The target is 4-diphosphocytidyl-2-C-methyl-D-erythritol kinase from Rhodospirillum rubrum.

Target sequence: MTAVFPAADSVIEAACAKVNLTLHVTGRRANGYHDLDSLVVFSGAHDTLIACPAEGLSLAMTGPTAALLDAEDDNIILRAARRLAERAGHRPDARLTLIKRLPVAAGIGGGSADGAATLRALSRLWKIALPQAEMLTLAAELGADVPVCLVGKAVTMAGIGDHLTPAPPLPEAWLLLVNPRRAVPTPQVFKARQGGFSAANPLTESPASAQALAEALKRRTNDLAEPARRIEPVIDEVLRTLAALPGCLLARMSGSGATCFGLFADQTSADFGMASLRETHGSWWASADRLIGDTARVPAALAV

Starting minibinder sequence: MLRRLREMAKEFGFDEKEFEELLELFEEFFEQYQKRWGDIDDFDDKVYESLFEDFAEAYKVNRKR

Predicted structure:
């Protein structure tokens, strides 16, 4: 008699990791904000959000990295649900389950991805068809990275992070993401940055292969890596370890860290690298997954 | 496949009745999912098992609440 959760009418959305393949700090404004030029992509590494019909709103969290999270009233997932319902004139009735697999506070947008996945899942569950401009406005109210996670496509990010334009099509590639389980606060990394600014150098031509992508990325940097490494020196070890893996085409920090990525041309090489890390650095978090240029082309449950 | 899913359920601590219930729910969900996203024959076993694992995690956390 009692319905068993998850039900057959559940809606599932992947909350894919957001990865900065490049990040140039191109200037600083009078108000202290920094101008950026960043190539943003996604990884098949993801949290899973499941939404079921229910009376009232609830959230349960589980998964290998959920131990540091508790459900709270001010949780981004619950805020997303309430704000979407309010905007659409809908009751905020859903039973939400988050399967947390991405590391917490890791510089790959895990919380923002969860918020975006909630907006997508509840739009389907509640059959809401808000215009995209309204959805993006709502996403921006939830957090600075929620709009790019909601769009879910590879973009060139410019301005203070608020100007998103499509990236050129990207070749098939794999990302090995590694986090040493250390928090690196973004404001502290920006404050620690020294020296001049880099010129904007957005990717404008489609690389023909993962190798060509790596060569194009080598002509760009992550300008936050040097200050982040001073704050958290273990980042240097992560980068050296990734760079030494057979088949790794490029090792670089994502965003303000501490997560780093290794770029690979094929799944076998990325998977071998992950297995090697489990043996030598078992305390680190690692995930080997596809580079994703458009999350809408990968079913939420199959973003692997 | 079925043997691998059963082994996964045992790792979660599910008994045979719970496994059968979870499998039935998963297969019903997957039938609707297949209508939306195409033929199941286009998916490899790794992806199918990953989806089942997500269902198992959700089943575990919600049966206690």
């Amino acid at each position: 008699m009692t319905a068993v959760f998850p039900a057959a009418d559940s809606v599932i959305e992947a909350a894919c990791a957001k990865v900065n393949l490049t990040l140039h700090v191109t200037g600083r404004r009078a108000n202290g904000y920094h101008d950026l030029d960043s190539l943003v992509v996604f990884s098949g590494a993801h949290d899973t959000l499941i939404a079921c019909p229910a009376e009232g709103l609830s959230l349960a969290m589980t998964g290998p990295t959920a131990a540091l999270l508790d459900a709270e009233d001010d949780n981004i997932i619950l805020r997303a649900a309430r704000r979407l319902a309010e905007r659409a004139g809908h009751r905020p009735d859903a039973r939400l389950t988050l399967i947390k697999r991405l590391p917490v506070a890791a510089g790959i947008g895990g919380g923002s991805a969860d918020g975006a996945a909630t907006l997508r899942a509840l739009s389907r569950l509640w059959k809401i068809a808000l215009p995209q401009a309204e959805m993006l406005t709502l996403a921006a109210e939830l957090g600075a990275d929620v709009p790019v996670c909601l769009v879910g496509k590879a973009v060139t990010m410019a301005g203070i992070g608020d100007h998103l334009t499509p990236a050129p099509p990207l070749p098939e590639a794999w990302l090995l993401l590694v986090n040493p389980r250390r928090a690196v606060p973004t404001p502290q990394v920006f404050k620690a940055r020294q020296g001049g600014f880099s010129a904007a150098n957005p990717l404008t031509e489609s690389p023909a292969s993962a190798q060509a992508l790596a060569e194009a990325l080598k002509r760009r940097t992550n300008d936050l890596a040097e200050p982040a490494r001073r704050i958290e020196p273990v980042i240097d070890e992560v980068l050296r370890t990734l760079a030494a893996l057979p088949g790794c085409l490029l090792a670089r920090m994502s965003g303000s860290g501490a997560t780093c990525f290794g770029l690979f041309a094929d799944q076998t090489s990325a998977d071998f690298g992950m297995a090697s890390l489990r043996e030598t650095h078992g305390s680190w978090w690692a995930s080997a997954d596809r580079l994703i240029g458009d999350t809408a082309r990968v079913p939420a449950a199959l973003a692997v | 496949m079925l043997r691998r899913l059963r082994e996964m359920a045992k790792e979660f601590g599910f008994d045979e009745k719970e496994f059968e219930e979870l499998l039935e729910l998963f297969e019903e969900f997957f039938e609707q999912y297949q209508k939306r996203w195409g033929d199941i024959d286009d998916f490899d076993d790794k992806v199918y098992e990953s989806l089942f694992e997500d269902f198992a995690e959700a089943y575990k956390v919600n049966r206690k609440r």

All structures and binding effects here are computational predictions, not experimental measurements.

What does E21K+W37Y+S50R+F55Y, spread over binder helices 2 and 3, do to the starting design? It is predicted to be neutral, so the start remains the incumbent. Lys21 loses the packing Glu21 had on target Val4, and Arg50 sits near the like charge of target Arg101. Tyr37 gains contact with target Leu302, while Tyr55 trades target Pro6 and Ile12 for Phe5. Gains and losses may cancel.

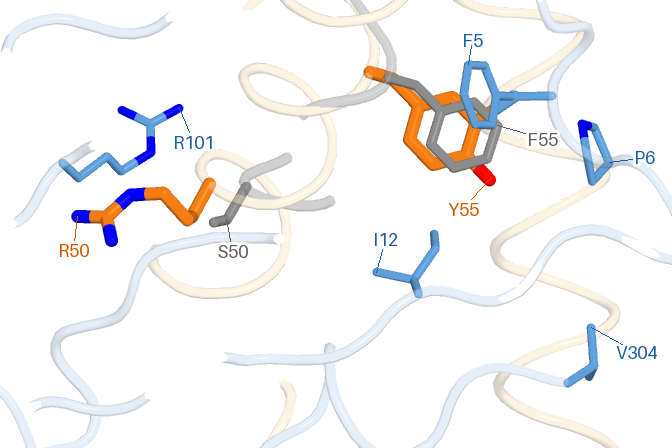
F55Y and S50R near target Phe5, Pro6, Ile12 and Arg101, with old side chains gray, new ones orange and target residues blue. These views use one predicted model apiece and draw its polar contacts as dashes; only those that persist from model to model count as bonds in the text.

How does L51A+F55P in helix 3 fare? It is predicted to diminish binding sharply and is dropped. In the incumbent, Leu51 rests on target Ala301 and Phe55 on target Pro6 and Ile12, but the variant cannot be placed reliably. Lost hydrophobic bulk and proline's disruption of the helix are both plausible causes.

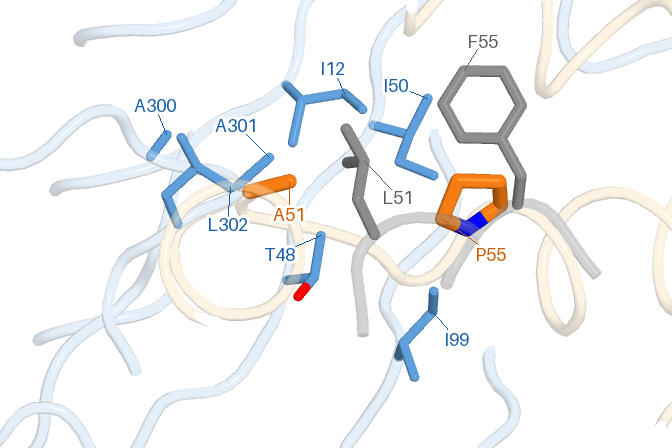
L51A+F55P laid onto the earlier pose, near target Ile12, Ile99 and Ala301.

What about R36V in helix 2? Binding is predicted to be essentially unchanged, and the incumbent stays. Arg36 lies near the like charge of target Arg124, whereas Val36 only grazes target Ala303 and Val304. Removing that possible repulsion brings no evident benefit.

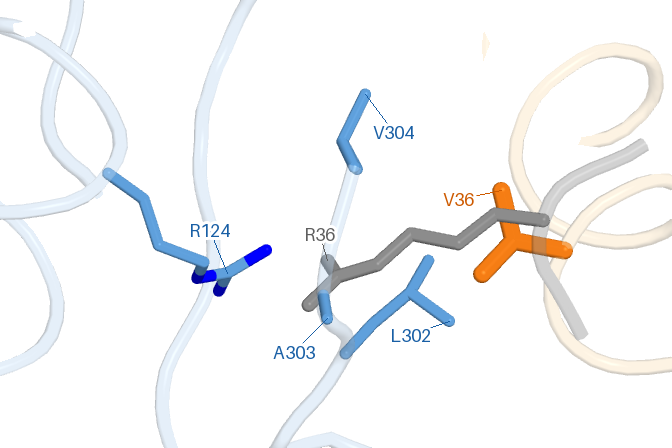
R36V beside target Arg124, Ala303 and Val304.

What follows from E21W+N62I, in helices 2 and 3? The variant is expected to be a much weaker binder and is discarded. No dependable binding mode emerges. Glu21 normally touches target Val4, while Asn62 packs on target Phe5 and hydrogen-bonds to Thr97. Isoleucine's side chain cannot make that bond, though the bulky tryptophan may also contribute.

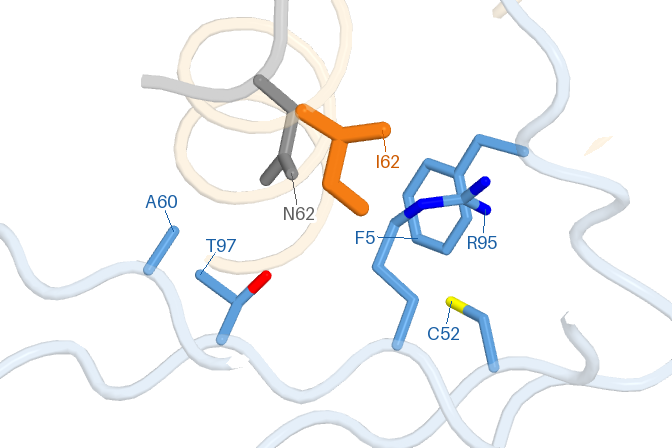
N62I near target Phe5, Arg95 and Thr97.

What does F55Y do on its own? It is predicted to boost binding and becomes the incumbent. The ring keeps target Pro6 but leaves Ile12, and the added hydroxyl hydrogen-bonds to the target backbone at Pro6 and Ala7, probably steadying that loop. Binder Arg36 also gains a salt bridge to target Glu13 and a bond to the backbone of Ile12. Evidently the accompanying mutations masked this benefit in the first round.

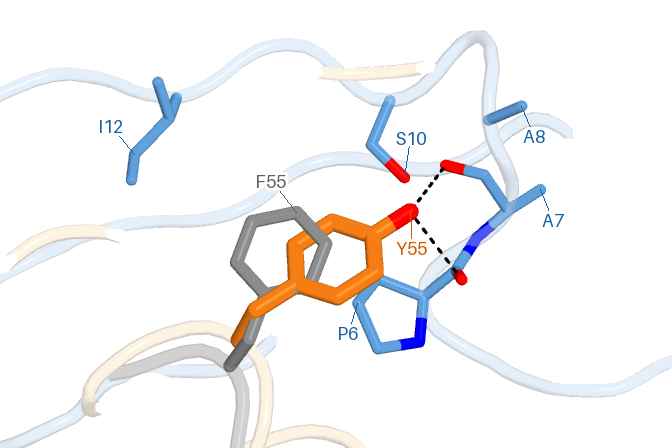
F55Y beside target Pro6, Ala7 and Ile12.

How does helix 2 respond to F29L+R36N? The pair is predicted to be deleterious and is not kept. Phe29 covers target Ala8 and Ile12, but Leu29 merely brushes Pro6 and Val304. Asn36 holds none of arginine's contacts, and the binder shifts. Either loss could be responsible.

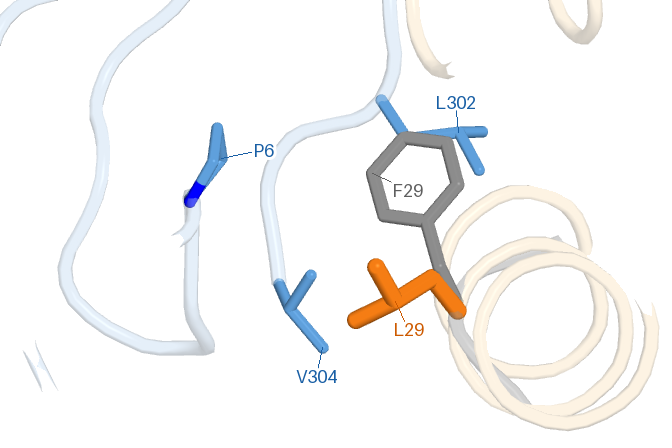
F29L near target Pro6, Leu302 and Val304, with the old binder laid onto the new pose.

What is the effect of D54A in helix 3? It is predicted to diminish binding severely, leaving the incumbent in place. Asp54 hydrogen-bonds to target Thr48, packs on Thr48 and Ile99, and forms a salt bridge with Arg101. Alanine can make neither polar link, and no convincing complex is found. This lone mutation marks Asp54 as a likely anchor.

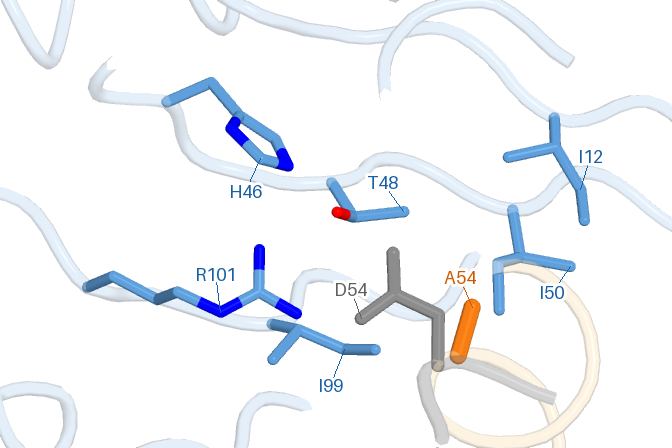
D54A near target Thr48, Ile99 and Arg101.

And F29L+R36I? A far weaker binder is expected, and it is set aside. Leu29 leaves the target's Ala8 and Ile12 for Val304, and Ile36 gives up the salt bridge to target Glu13. The binder moves, and Tyr55 loses its bond to target Pro6. F29L is common to both shifted variants, suggesting that the ring helps seat helix 2, but it is never tested alone.

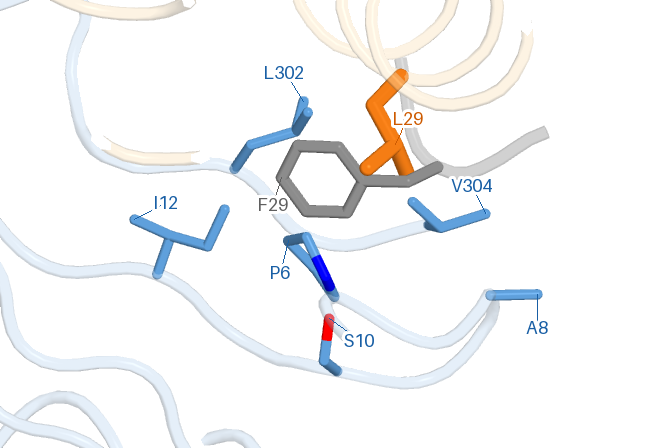
F29L among target Ala8, Ile12 and Val304.

Where does L25N+W37Y, also in helix 2, lead? It is expected to give a stronger binder and is carried forward. Asn25 packs on target Val4, as leucine did. Trp37 lay against target Ala296, Val298 and Pro299, whereas Tyr37 packs on and hydrogen-bonds to Arg124. Binder Arg36 exchanges its bonds to target Ile12 and Glu13 for one to the backbone of Ser10. Tyrosine's hydroxyl may help, but the credit belongs to the pair.

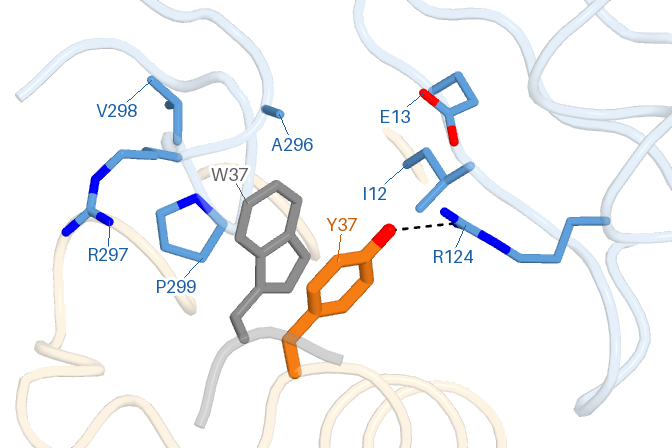
W37Y near target Arg124, Ala296, Val298 and Pro299.

What happens with E28A in helix 2? The mutation is predicted to be neutral and is not adopted. Glutamate and alanine alike only skim target Ala8, so there is probably little to lose.

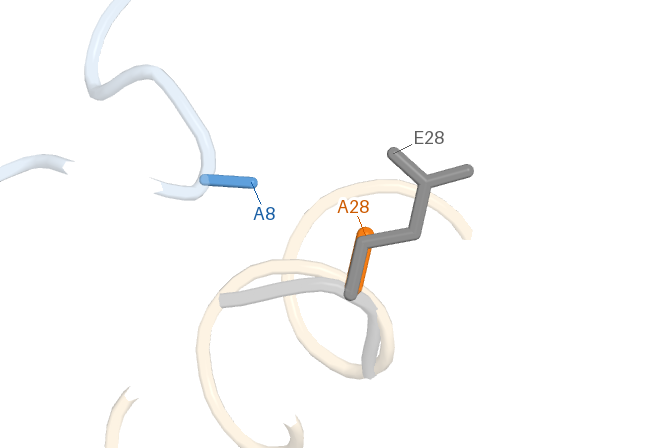
E28A beside target Ala8.

How does E28V+Q32F+D54L+N62W, across helices 2 and 3, compare? It is predicted to be strongly deleterious, so the incumbent stands. Val28 and Phe32 meet target Ala8 much as their predecessors did. Leu54 packs on target Ile12, Thr48, Ile50 and Ile99 but forfeits aspartate's hydrogen bond and salt bridge. Trp62 spreads over more of the target and keeps the bond to Thr97, while losing those to Arg95. Extra packing apparently cannot replace these polar links, although no single mutation is isolated.

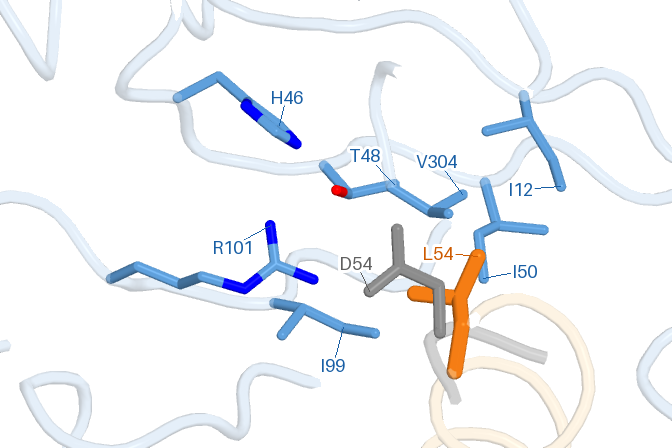
D54L among target Ile12, Thr48, Ile50, Ile99 and Arg101.

What comes of D54E+N62F in helix 3? Predicted binding falls steeply, and the pair is rejected. The variant has no well-defined position on the target. Glutamate keeps the charge but may be too long to engage target Thr48 and Arg101 together. Phenylalanine's ring cannot reproduce Asn62's hydrogen bonds to target Arg95 and Thr97. Either could explain the result.

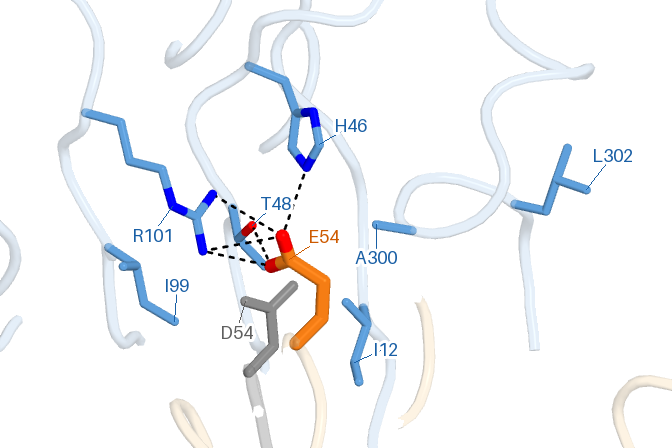
D54E near target Thr48, Ile99 and Arg101.

What does I40T do in the loop between helices 2 and 3? It is predicted to leave binding about the same, and the incumbent is retained. Ile40 packs on target Pro299, while the smaller, polar threonine makes no lasting contact. That packing seems dispensable.

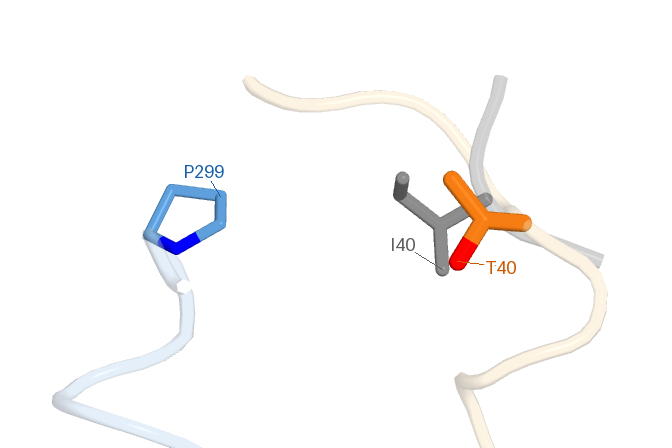
I40T beside target Pro299.

What results from E28K+D42E+K46R+Y55F, spanning helix 2, the loop and helix 3? The set is predicted to be beneficial and becomes the incumbent. Lys28 packs on target Ala8, which glutamate hardly reached. Binder positions 42 and 46 have no steady contact before or after. Phe55 keeps its packing on target Pro6 but loses the hydroxyl's bond, while binder Asn25 now hydrogen-bonds to the backbone of target Val4 and Pro6. Asn25 may be taking over the job of holding that loop, though no individual mutation can be credited.

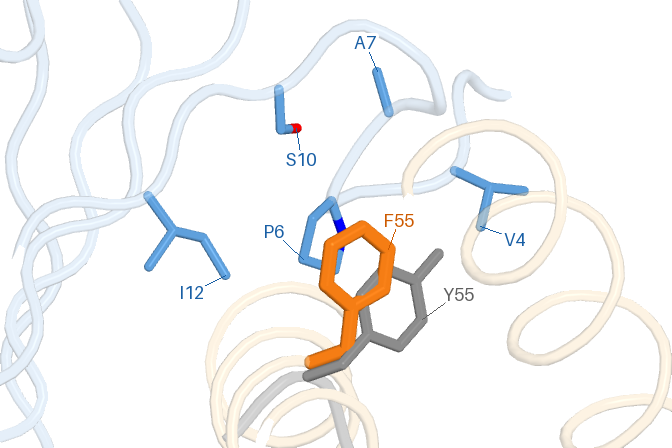
Y55F near target Val4, Pro6 and Ala7.

How does N25M+K28L+F29V+F43Y, in helix 2 and the loop, turn out? It is expected to be a markedly weaker binder and is not kept. Met25 packs on target Phe5 and Ala7 but lacks asparagine's backbone bonds. Leu28 lets go of target Ala8, and Val29 keeps only Ile12 from the target patch of Ala8, Ser10 and Ile12 that phenylalanine covered. Tyr43 gains contact with target Pro299, yet the binder shifts, plausibly because its grip on the target's N-terminal loop has loosened.

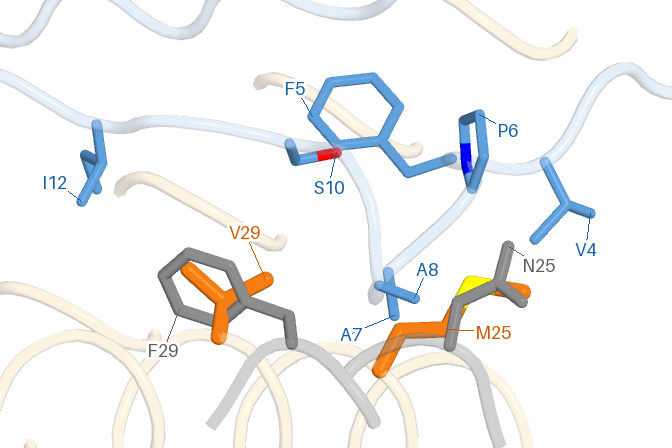
N25M and F29V near target Val4, Pro6, Ala8 and Ile12.

The best design overall comes from round 14 and is expected to be a much stronger binder than the start. It carries L25N+E28K+W37Y+D42E+K46R, with position 55 back at phenylalanine.

Final sequence: MLRRLREMAKEFGFDEKEFEELLENFEKFFEQYQKRYGDIDEFDDRVYESLFEDFAEAYKVNRKR

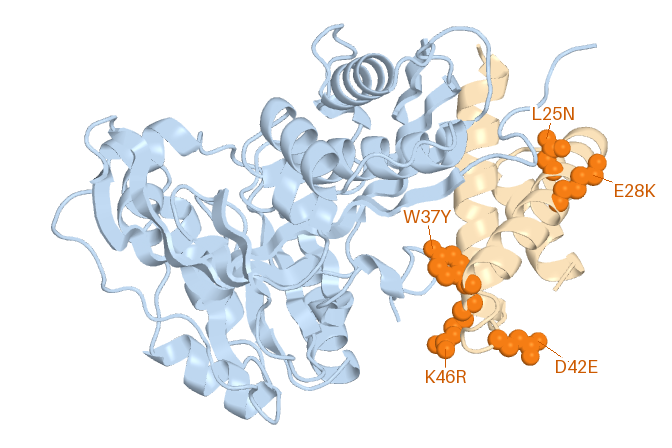
The whole final complex, with the target pale blue, the binder pale orange and side chains that differ from the start as orange spheres.

The predictions favor a short acid at binder position 54, bridging target Thr48 and Arg101, and this has the clearest support. Evidence from combined mutations also favors Asn62 against target Arg95 and Thr97, and Phe29 over target Ala8, Ser10 and Ile12. The target's N-terminal loop appears to want an aromatic ring from position 55 on Pro6, plus hydrogen bonds to its backbone, supplied by Tyr55 or Asn25. Tyr37 and Lys28 belong to favorable sets, while binder positions 28, 36 and 40 each tolerate a smaller side chain in the setting tested. The predictions argue against trading polar anchors for hydrophobic bulk, shrinking Phe29, or putting proline into helix 3.